# A two-helix minibinder on acyl carrier protein

The target is acyl carrier protein from Streptomyces, and the binder is a minibinder of 64 residues.

Target sequence: MTTVHRDSSPDEIRAWLIERVAYYLELPADNIDPGTELAQYGLDSVYSMSIIAEIEDQLQVKIDEMAAWKYPTINALVEYAENLISEPVHSAP

Starting binder: SKEAIKEIIKILEEAQRSDLNLFKEVEEIADKNGPTKETEEILYELIKDMADLARAIVKLKKQL

A model of the two together, with the target as the first chain:
């Protein structure tokens, strides 16, 4: 299983999220469009929170509990994650 | 043991699903009667609990 870290590029984070979403949905990764709202694939809030907790763990950041509702696409999550990594207070443990 | 960790993960996942069901029920009450400070606080606490459960599950899965 692929992992990511704070030095990962946006494209690497996007590819990783596609794989995690595909895992929870039990779909091929090729079927996942990072611009499509995840709810349209049937991804529920519990699975969305699981993905967010994985982002926190891999990137060593703290994510707003409301993120599952605020960032409904993989592209939005990538952008949000990049903003968290670039912030001085979240740059290192 | 790893089997015990898997059982605990299952219990936590079931708790998340229970929280989501309660969240949906409180939403319906707020939709019917209008939101109140109390219903908004309950919805937020359920979100926090589901998020905390997700975090615990990730930590436990690392033990497998």
């Amino acid at each position: 299983m692929t992992t990511v870290h704070r030095d990962s590029s946006p494209d690497e984070i996007r590819a990783w999220l596609i794989e995690r979403v595909a895992y929870y949905l039990e779909l091929p990764a090729d079927n996942i469009d990072p611009g499509t709202e995840l709810a349209q694939y049937g991804l529920d809030s519990v699975y969305s929170m699981s993905i967010i907790a994985e982002i926190e763990d891999q990137l060593q950041v703290k994510i707003d509990e409301m993120a599952a509702w605020k960032y409904p696409t993989i592209n939005a999550l990538v952008e949000y994650a990049e903003n968290l990594i670039s912030e001085p207070v979240h740059s290192a443990p | 043991s790893k089997e015990a960790i898997k059982e605990i993960i299952k219990i936590l996942e079931e708790a998340q699903r229970s929280d989501l069901n309660l969240f949906k029920e409180v939403e319906e009450i707020a939709d019917k009667n209008g939101p109140t400070k109390e219903t908004e606080e309950i919805l937020y606490e359920l979100i926090k609990d589901m998020a905390d459960l997700a975090r615990a599950i990730v930590k436990l899965k690392k033990q497998l």

Every structure and every outcome described here is a structure prediction model's opinion of the interface, not a laboratory measurement.

## The middle of helix 2, over Met49

The first mutant carries the replacement Met50Ile, in helix 2 of the binder. Computed binding goes up, and Ile50 is carried forward into the running best. In the starting design, Met50 lies against the target's Met49. Ile50 keeps that contact and adds one with the target's Val46. Nearby, the binder's Leu20 now reaches the target's Asp44 and Ala51 reaches Met49, while Ile47 gives up Glu65 and Met66 and Lys48 gives up Glu65. Both side chains are hydrophobic, so the gain probably reflects a better fit of the branched isoleucine between Val46 and Met49, rather than a change in chemistry.

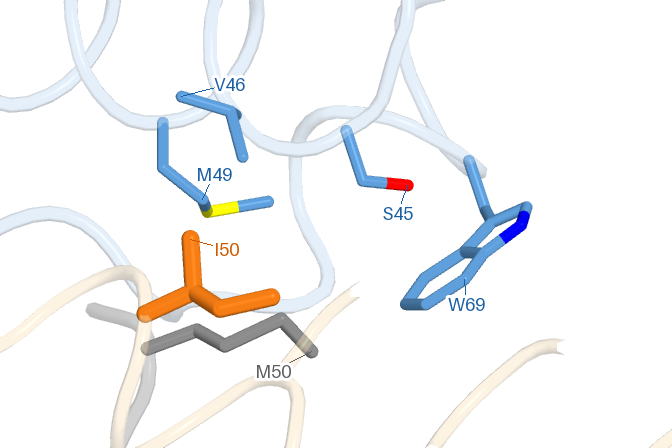
Close-up of Met50Ile, with the old side chain in gray, the new one in orange and the target's Ser45, Val46, Met49 and Trp69 in blue. The close-ups each come from a single predicted structure, whose polar contacts are dashed; some don't hold up in repeat predictions, and the text doesn't count them.

## Helix 1, beside Asp44 and Val46

The next mutant is Arg17Val, in helix 1. Predicted affinity decreases sharply, and the running best keeps its arginine. Arg17 forms a salt bridge with the target's Asp44 and also rests against Val46 and Tyr47. Val17 has no lasting contact with the target at all. Valine is shorter and uncharged, so it has nothing to offer Asp44, and the loss of that charge pairing is a likely reason for the drop.

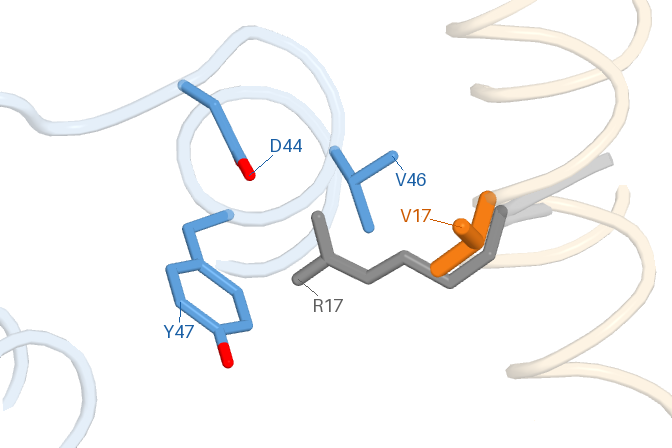
Close-up of Arg17Val, with the target's Asp44, Val46 and Tyr47.

One turn along the same helix, the replacement Leu20Val is tried. Computed binding falls a long way, so Leu20 stays. In the running best, Leu20 touches both Asp44 and Val46 of the target. Val20 holds on to Val46 but loses Asp44, and the neighboring Ile50 of the binder loses its own contact with Val46. The new side chain is still hydrophobic, which suggests that reach matters here: valine is the smaller of the two and seems to leave this patch less well filled.

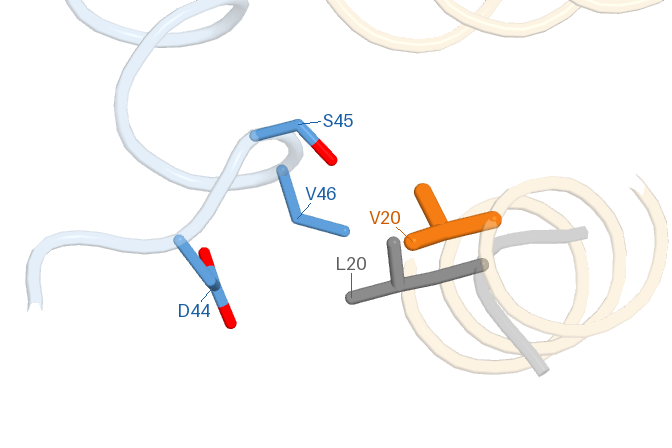
Close-up of Leu20Val, with the target's Asp44, Ser45 and Val46.

Position 17 comes up again with Arg17Gln. Here too predicted affinity decreases by a large margin, and arginine is retained. Gln17 is polar, unlike valine, yet it also ends with no lasting target contact: the salt bridge to Asp44 and the packing against Val46 and Tyr47 all disappear. The binder's Ala51 also loses Met49. What glutamine and valine both lack is a positive charge, so the pair of results fits the idea that Asp44 calls for one.

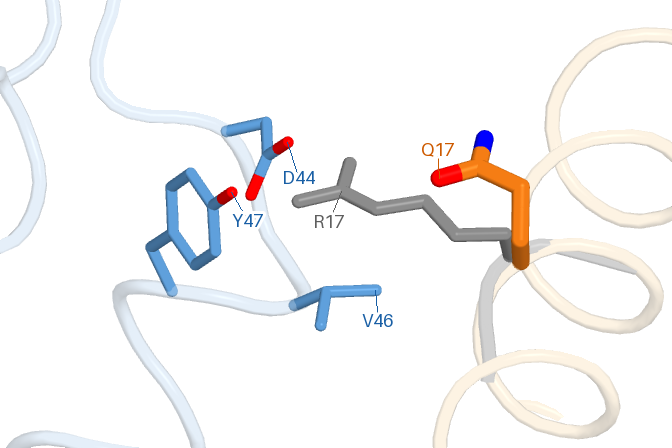
Close-up of Arg17Gln, with the target's Asp44, Val46 and Tyr47.

## Along helix 2, from Leu43 to Val58

Arg55Tyr changes a helix 2 residue that sits among charged groups of the target. Computed binding drops steeply, and the running best is unchanged. Arg55 forms salt bridges with the target's Glu56 and Glu65, and its side chain hydrogen-bonds to the backbone of Ile63, although the target's Lys62, which carries the same charge, is close by. For the tyrosine mutant the model does not settle on a placement, so its contacts cannot be read. A reasonable inference is that a neutral aromatic ring cannot replace a positive charge facing two glutamates.

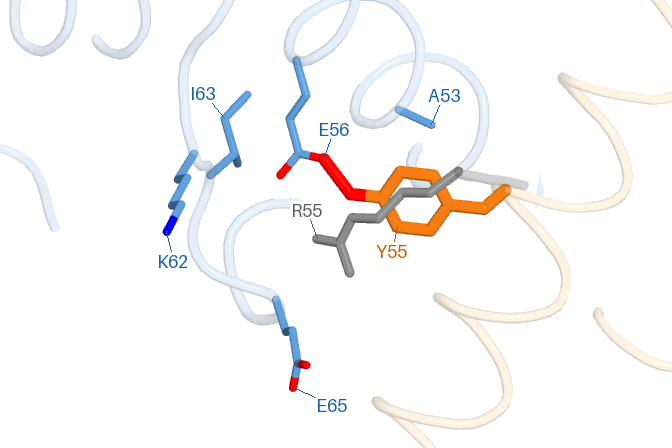
Close-up of Arg55Tyr, with the target's Ala53, Glu56, Lys62, Ile63 and Glu65.

The replacement Leu43Ile lies near the start of helix 2. Predicted affinity decreases, though not drastically, and leucine is kept. Neither side chain has a lasting contact with the target. The one recorded change is elsewhere, where the binder's Ile47 picks up Met66, and a gained contact does not account for a loss. The contacts leave this result unexplained; an effect inside the binder is possible but is not shown.

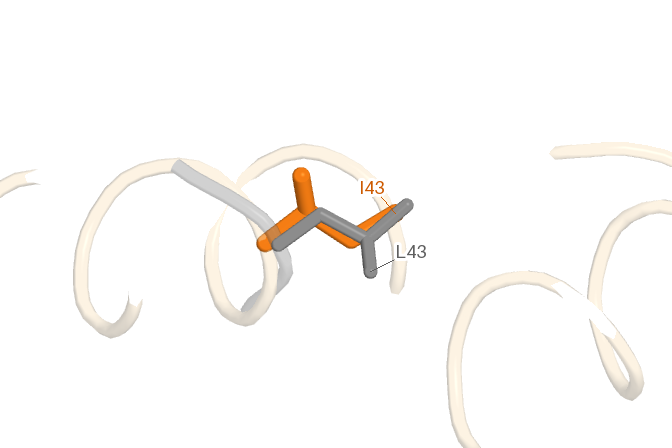
Close-up of Leu43Ile, where no target residue is close enough to be drawn.

Val58His falls toward the other end of the helix. Computed binding goes down strongly, and Val58 remains. Valine touches the target's Ala53 and Asp57. Histidine keeps both, adds Glu54 and forms a hydrogen bond with Asp57, while Ile47 of the binder regains Glu65. On contacts alone this mutant looks richer than its parent, so the contacts do not explain the fall. Perhaps placing a larger, polar ring beside Ala53 costs more than the new hydrogen bond returns.

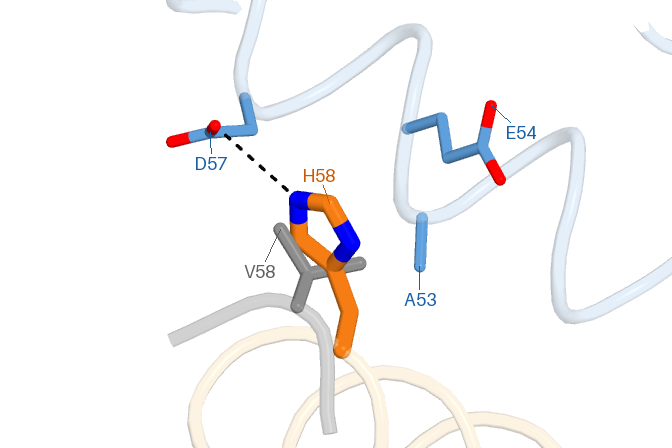
Close-up of Val58His, with the target's Ala53, Glu54 and Asp57.

## Position 51, between Met49 and Glu65

Ala51Arg puts a long, charged side chain in the middle of helix 2. Predicted affinity decreases heavily, and alanine stays in the running best. Ala51 is small and touches the target's Met49 and Glu65. With arginine the model gives no placement it can stand behind, so there are no reliable new contacts to describe. An attraction to Glu65 might have been expected, but the charged chain would also have to be accommodated near the hydrophobic Met49, which may be the difficulty.

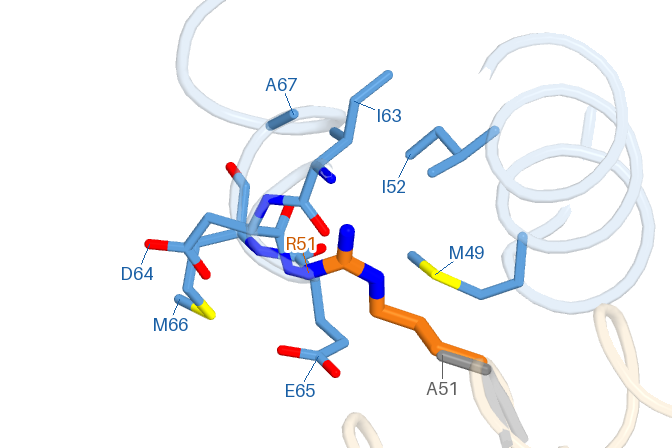
Close-up of Ala51Arg, with the mutant laid onto the earlier design's pose and the target's Met49, Ile52, Ile63, Asp64, Glu65, Met66 and Ala67 drawn.

The same position is then given a small hydrophobic residue, Ala51Val. Computed binding again falls far below the running best, which keeps Ala51. Val51 touches the same two target residues as alanine, Met49 and Glu65. The differences are in its neighbors: Ile47 gains Met66, but Leu20 loses Asp44 and Ala54 loses Met49. One possible reading is that valine's branch, close to the helix backbone, disturbs how the surrounding side chains settle.

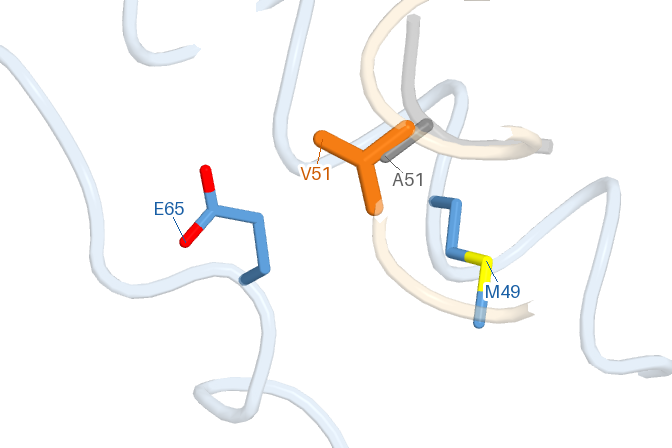
Close-up of Ala51Val, with the target's Met49 and Glu65.

The next replacement, Ala51Leu, is longer but still hydrophobic. Predicted affinity increases, and Leu51 joins Ile50 in the running best. Leu51 keeps Met49 and Glu65 and adds the target's Ile52. Around it, the binder's Tyr44 now touches Glu65 and hydrogen-bonds to it, and Lys48 regains contact with Glu65. Asp52 of the binder is no longer close to Glu65, which removes a pairing of like charges. There is a cost as well, since Arg55 loses its salt bridge with Glu65 while keeping the one with Glu56. The added hydrophobic reach toward Ile52 is a likely source of the gain, though the neighbors' changes may contribute.

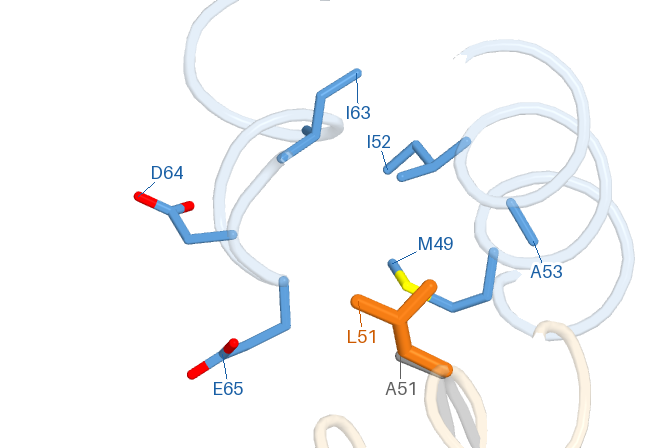
Close-up of Ala51Leu, with the target's Met49, Ile52, Ala53, Ile63, Asp64 and Glu65.

## Helix 2, beside Glu65 and Glu56

Tyr44Lys exchanges an aromatic residue for a positively charged one. Computed binding is essentially unchanged, so the running best keeps its tyrosine. Tyr44 hydrogen-bonds to the target's Glu65 and lies against both Glu65 and Met66. Lys44 loses Met66 and the hydrogen bond, and makes only slight contact with Glu65. That so much contact can go without a penalty suggests that lysine's charge, opposite to that of Glu65, compensates for part of what is lost.

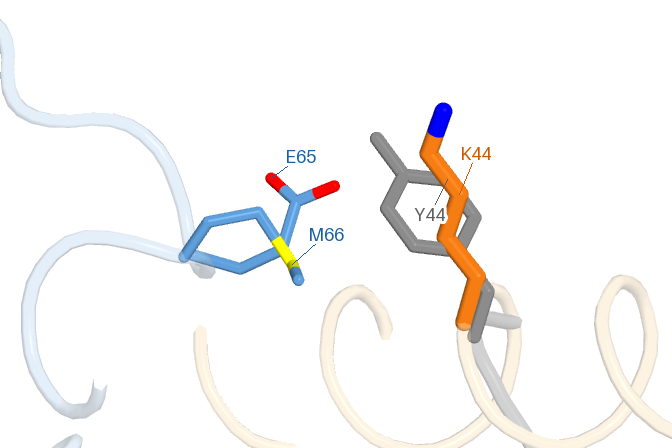
Close-up of Tyr44Lys, with the target's Glu65 and Met66.

With Arg55Asn, the arginine facing Glu56 becomes a short, neutral, polar residue. Predicted affinity decreases, and Arg55 is retained. In the running best, Arg55 has its salt bridge with Glu56 and its hydrogen bond to the backbone of Ile63, with Lys62 still nearby. Asn55 hydrogen-bonds to Glu56 and touches Ala53, but the salt bridge and the link to Ile63 are gone, and Lys48 loses Glu65. The hydrogen bond to Glu56 appears to be only a partial substitute for a full charge pairing.

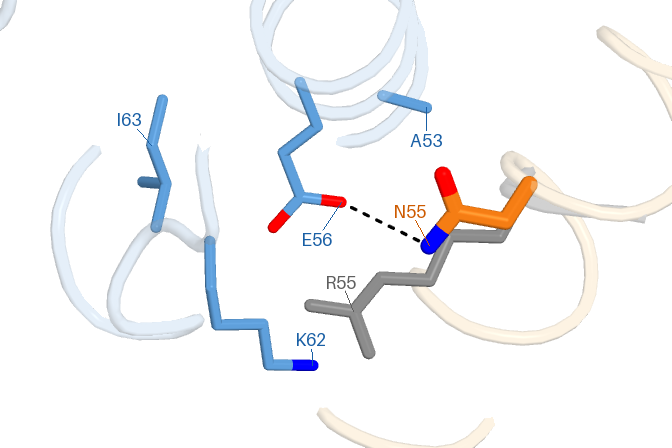
Close-up of Arg55Asn, with the target's Ala53, Glu56, Lys62 and Ile63.

## Both helices, on and off the contact surface

Ile42Ala trims a hydrophobic side chain near the start of helix 2. Computed binding holds level, and the running best keeps isoleucine. Neither residue has a lasting contact with the target, and no other contact is seen to change. The flat result is what one would expect of a side chain that takes no direct part in the interface.

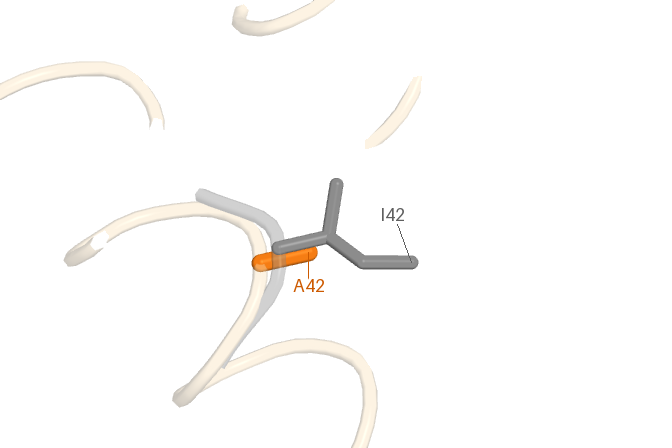
Close-up of Ile42Ala, where no target residue is close enough to be drawn.

Lys6Arg, in helix 1, swaps one positive charge for another. Predicted affinity stays about where it was, and lysine remains. Both side chains are away from the target, and the replacement preserves the charge, so there is little reason for the modelled interface to respond.

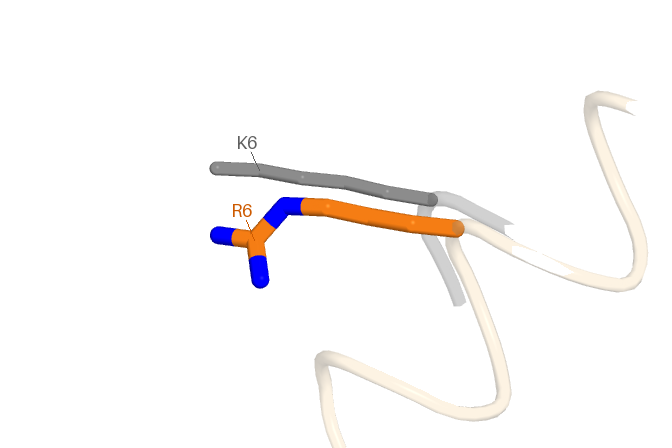
Close-up of Lys6Arg, where no target residue is close enough to be drawn.

Arg55Gln returns to the position beside Glu56. Computed binding goes down by a wide margin, and arginine is kept once more. The running best has the salt bridge to Glu56 and the hydrogen bond to the backbone of Ile63 at stake here. For Gln55 the model reaches no dependable placement, so it is unclear which of these survive. Glutamine is polar but neutral, and the absence of the positive charge is again the simplest explanation. Why it fares worse than asparagine cannot be judged from the contacts.

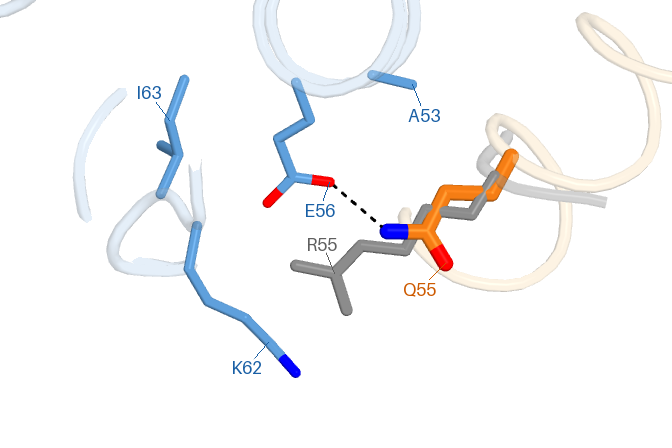
Close-up of Arg55Gln, with the target's Ala53, Glu56, Lys62 and Ile63.

Ser18Ala removes a hydroxyl group from helix 1, next to Arg17. Predicted affinity does not move appreciably, and serine stays. Neither side chain has a lasting contact with the target, so losing this small polar group takes nothing visible away from the interface.

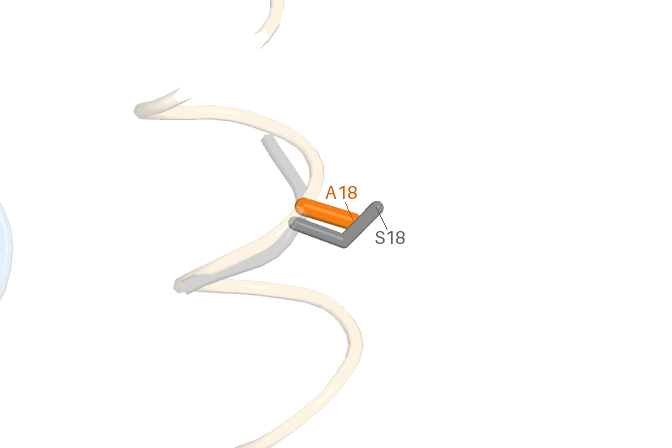
Close-up of Ser18Ala, where no target residue is close enough to be drawn.

## Helix 2, facing Met49, Ile52 and Glu65

Leu51Ser replaces the leucine carried in the running best with a small polar residue. Computed binding goes down, and Leu51 is retained. Leucine touches the target's Met49, Ile52 and Glu65; serine reaches only Met49, and Lys48 loses Glu65 alongside it. Serine is both shorter and more polar, so it probably gives up the hydrophobic contact that leucine makes with Ile52.

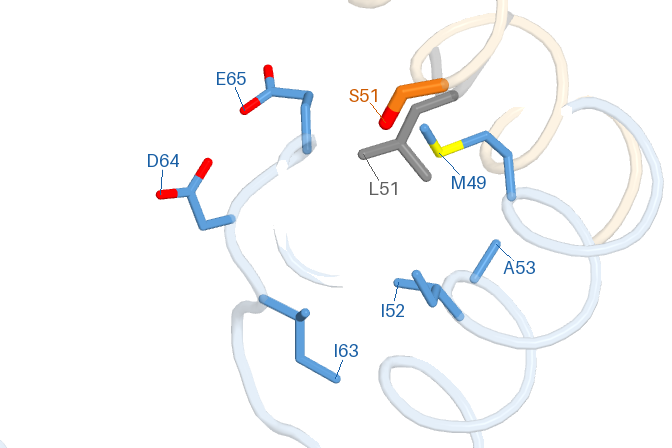
Close-up of Leu51Ser, with the target's Met49, Ile52, Ala53, Ile63, Asp64 and Glu65.

Tyr44Arg places the other long, positively charged residue at position 44. Predicted affinity is much the same as before, and tyrosine stays. As with lysine, the hydrogen bond to Glu65 and the contact with Met66 are lost, and the new side chain only grazes Glu65. A positive charge near Glu65 may again offset the missing contacts.

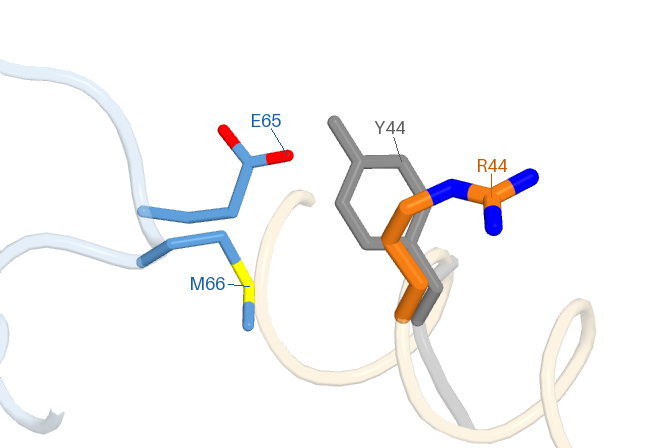
Close-up of Tyr44Arg, with the target's Glu65 and Met66.

## The assembled interface

The overall best is the starting design with two replacements, Met50Ile and Ala51Leu. Its predicted affinity is far higher than that of the starting design, and its modelled interface is a confident one.

Final binder: SKEAIKEIIKILEEAQRSDLNLFKEVEEIADKNGPTKETEEILYELIKDILDLARAIVKLKKQL

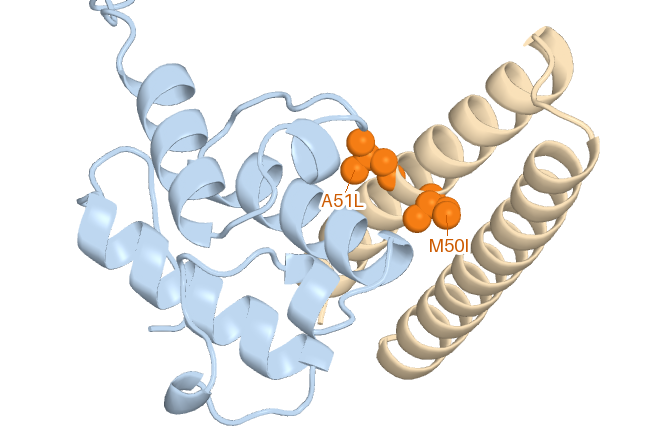
The whole final complex, with the target in pale blue, the binder in pale orange and the side chains that differ from the start, Ile50 and Leu51, as orange spheres.

## What this target wants from a binder

The predictions favor a hydrophobic center with positive charges on either side. At the center, the target offers Val46, Met49 and Ile52. Binder position 50 is predicted to do better with isoleucine than with methionine, and position 20 with leucine than with valine. Position 51 favors leucine. Alanine is weaker there, serine gives up contacts, and valine and arginine both do badly when tried in place of alanine. Being hydrophobic is therefore not enough; the shape of the side chain matters too.

The charged positions look equally demanding. Position 17 favors arginine, which pairs with Asp44, and both neutral replacements are costly. Position 55 also favors arginine, facing Glu56 and the backbone of Ile63; tyrosine, asparagine and glutamine all lower computed binding, though asparagine does so less severely. At position 58, valine beside Ala53 and Asp57 is preferred to histidine, even though histidine gains a hydrogen bond.

Position 44 is more forgiving, with tyrosine, lysine and arginine near Glu65 predicted to be about equal. The single changes tried at positions 6, 18 and 42, away from the target, also make little difference. Distance is no guarantee, however, because Leu43Ile lowers computed binding without touching the target.

What the predictions advise against is removing the positive charge at 17 or 55, shortening Leu20, or putting a polar or charged side chain at 51. Gln16, Ile47, Lys48, Ala54 and Lys62 also contact the target in the final model, but none of them is varied, so their importance remains untested even computationally.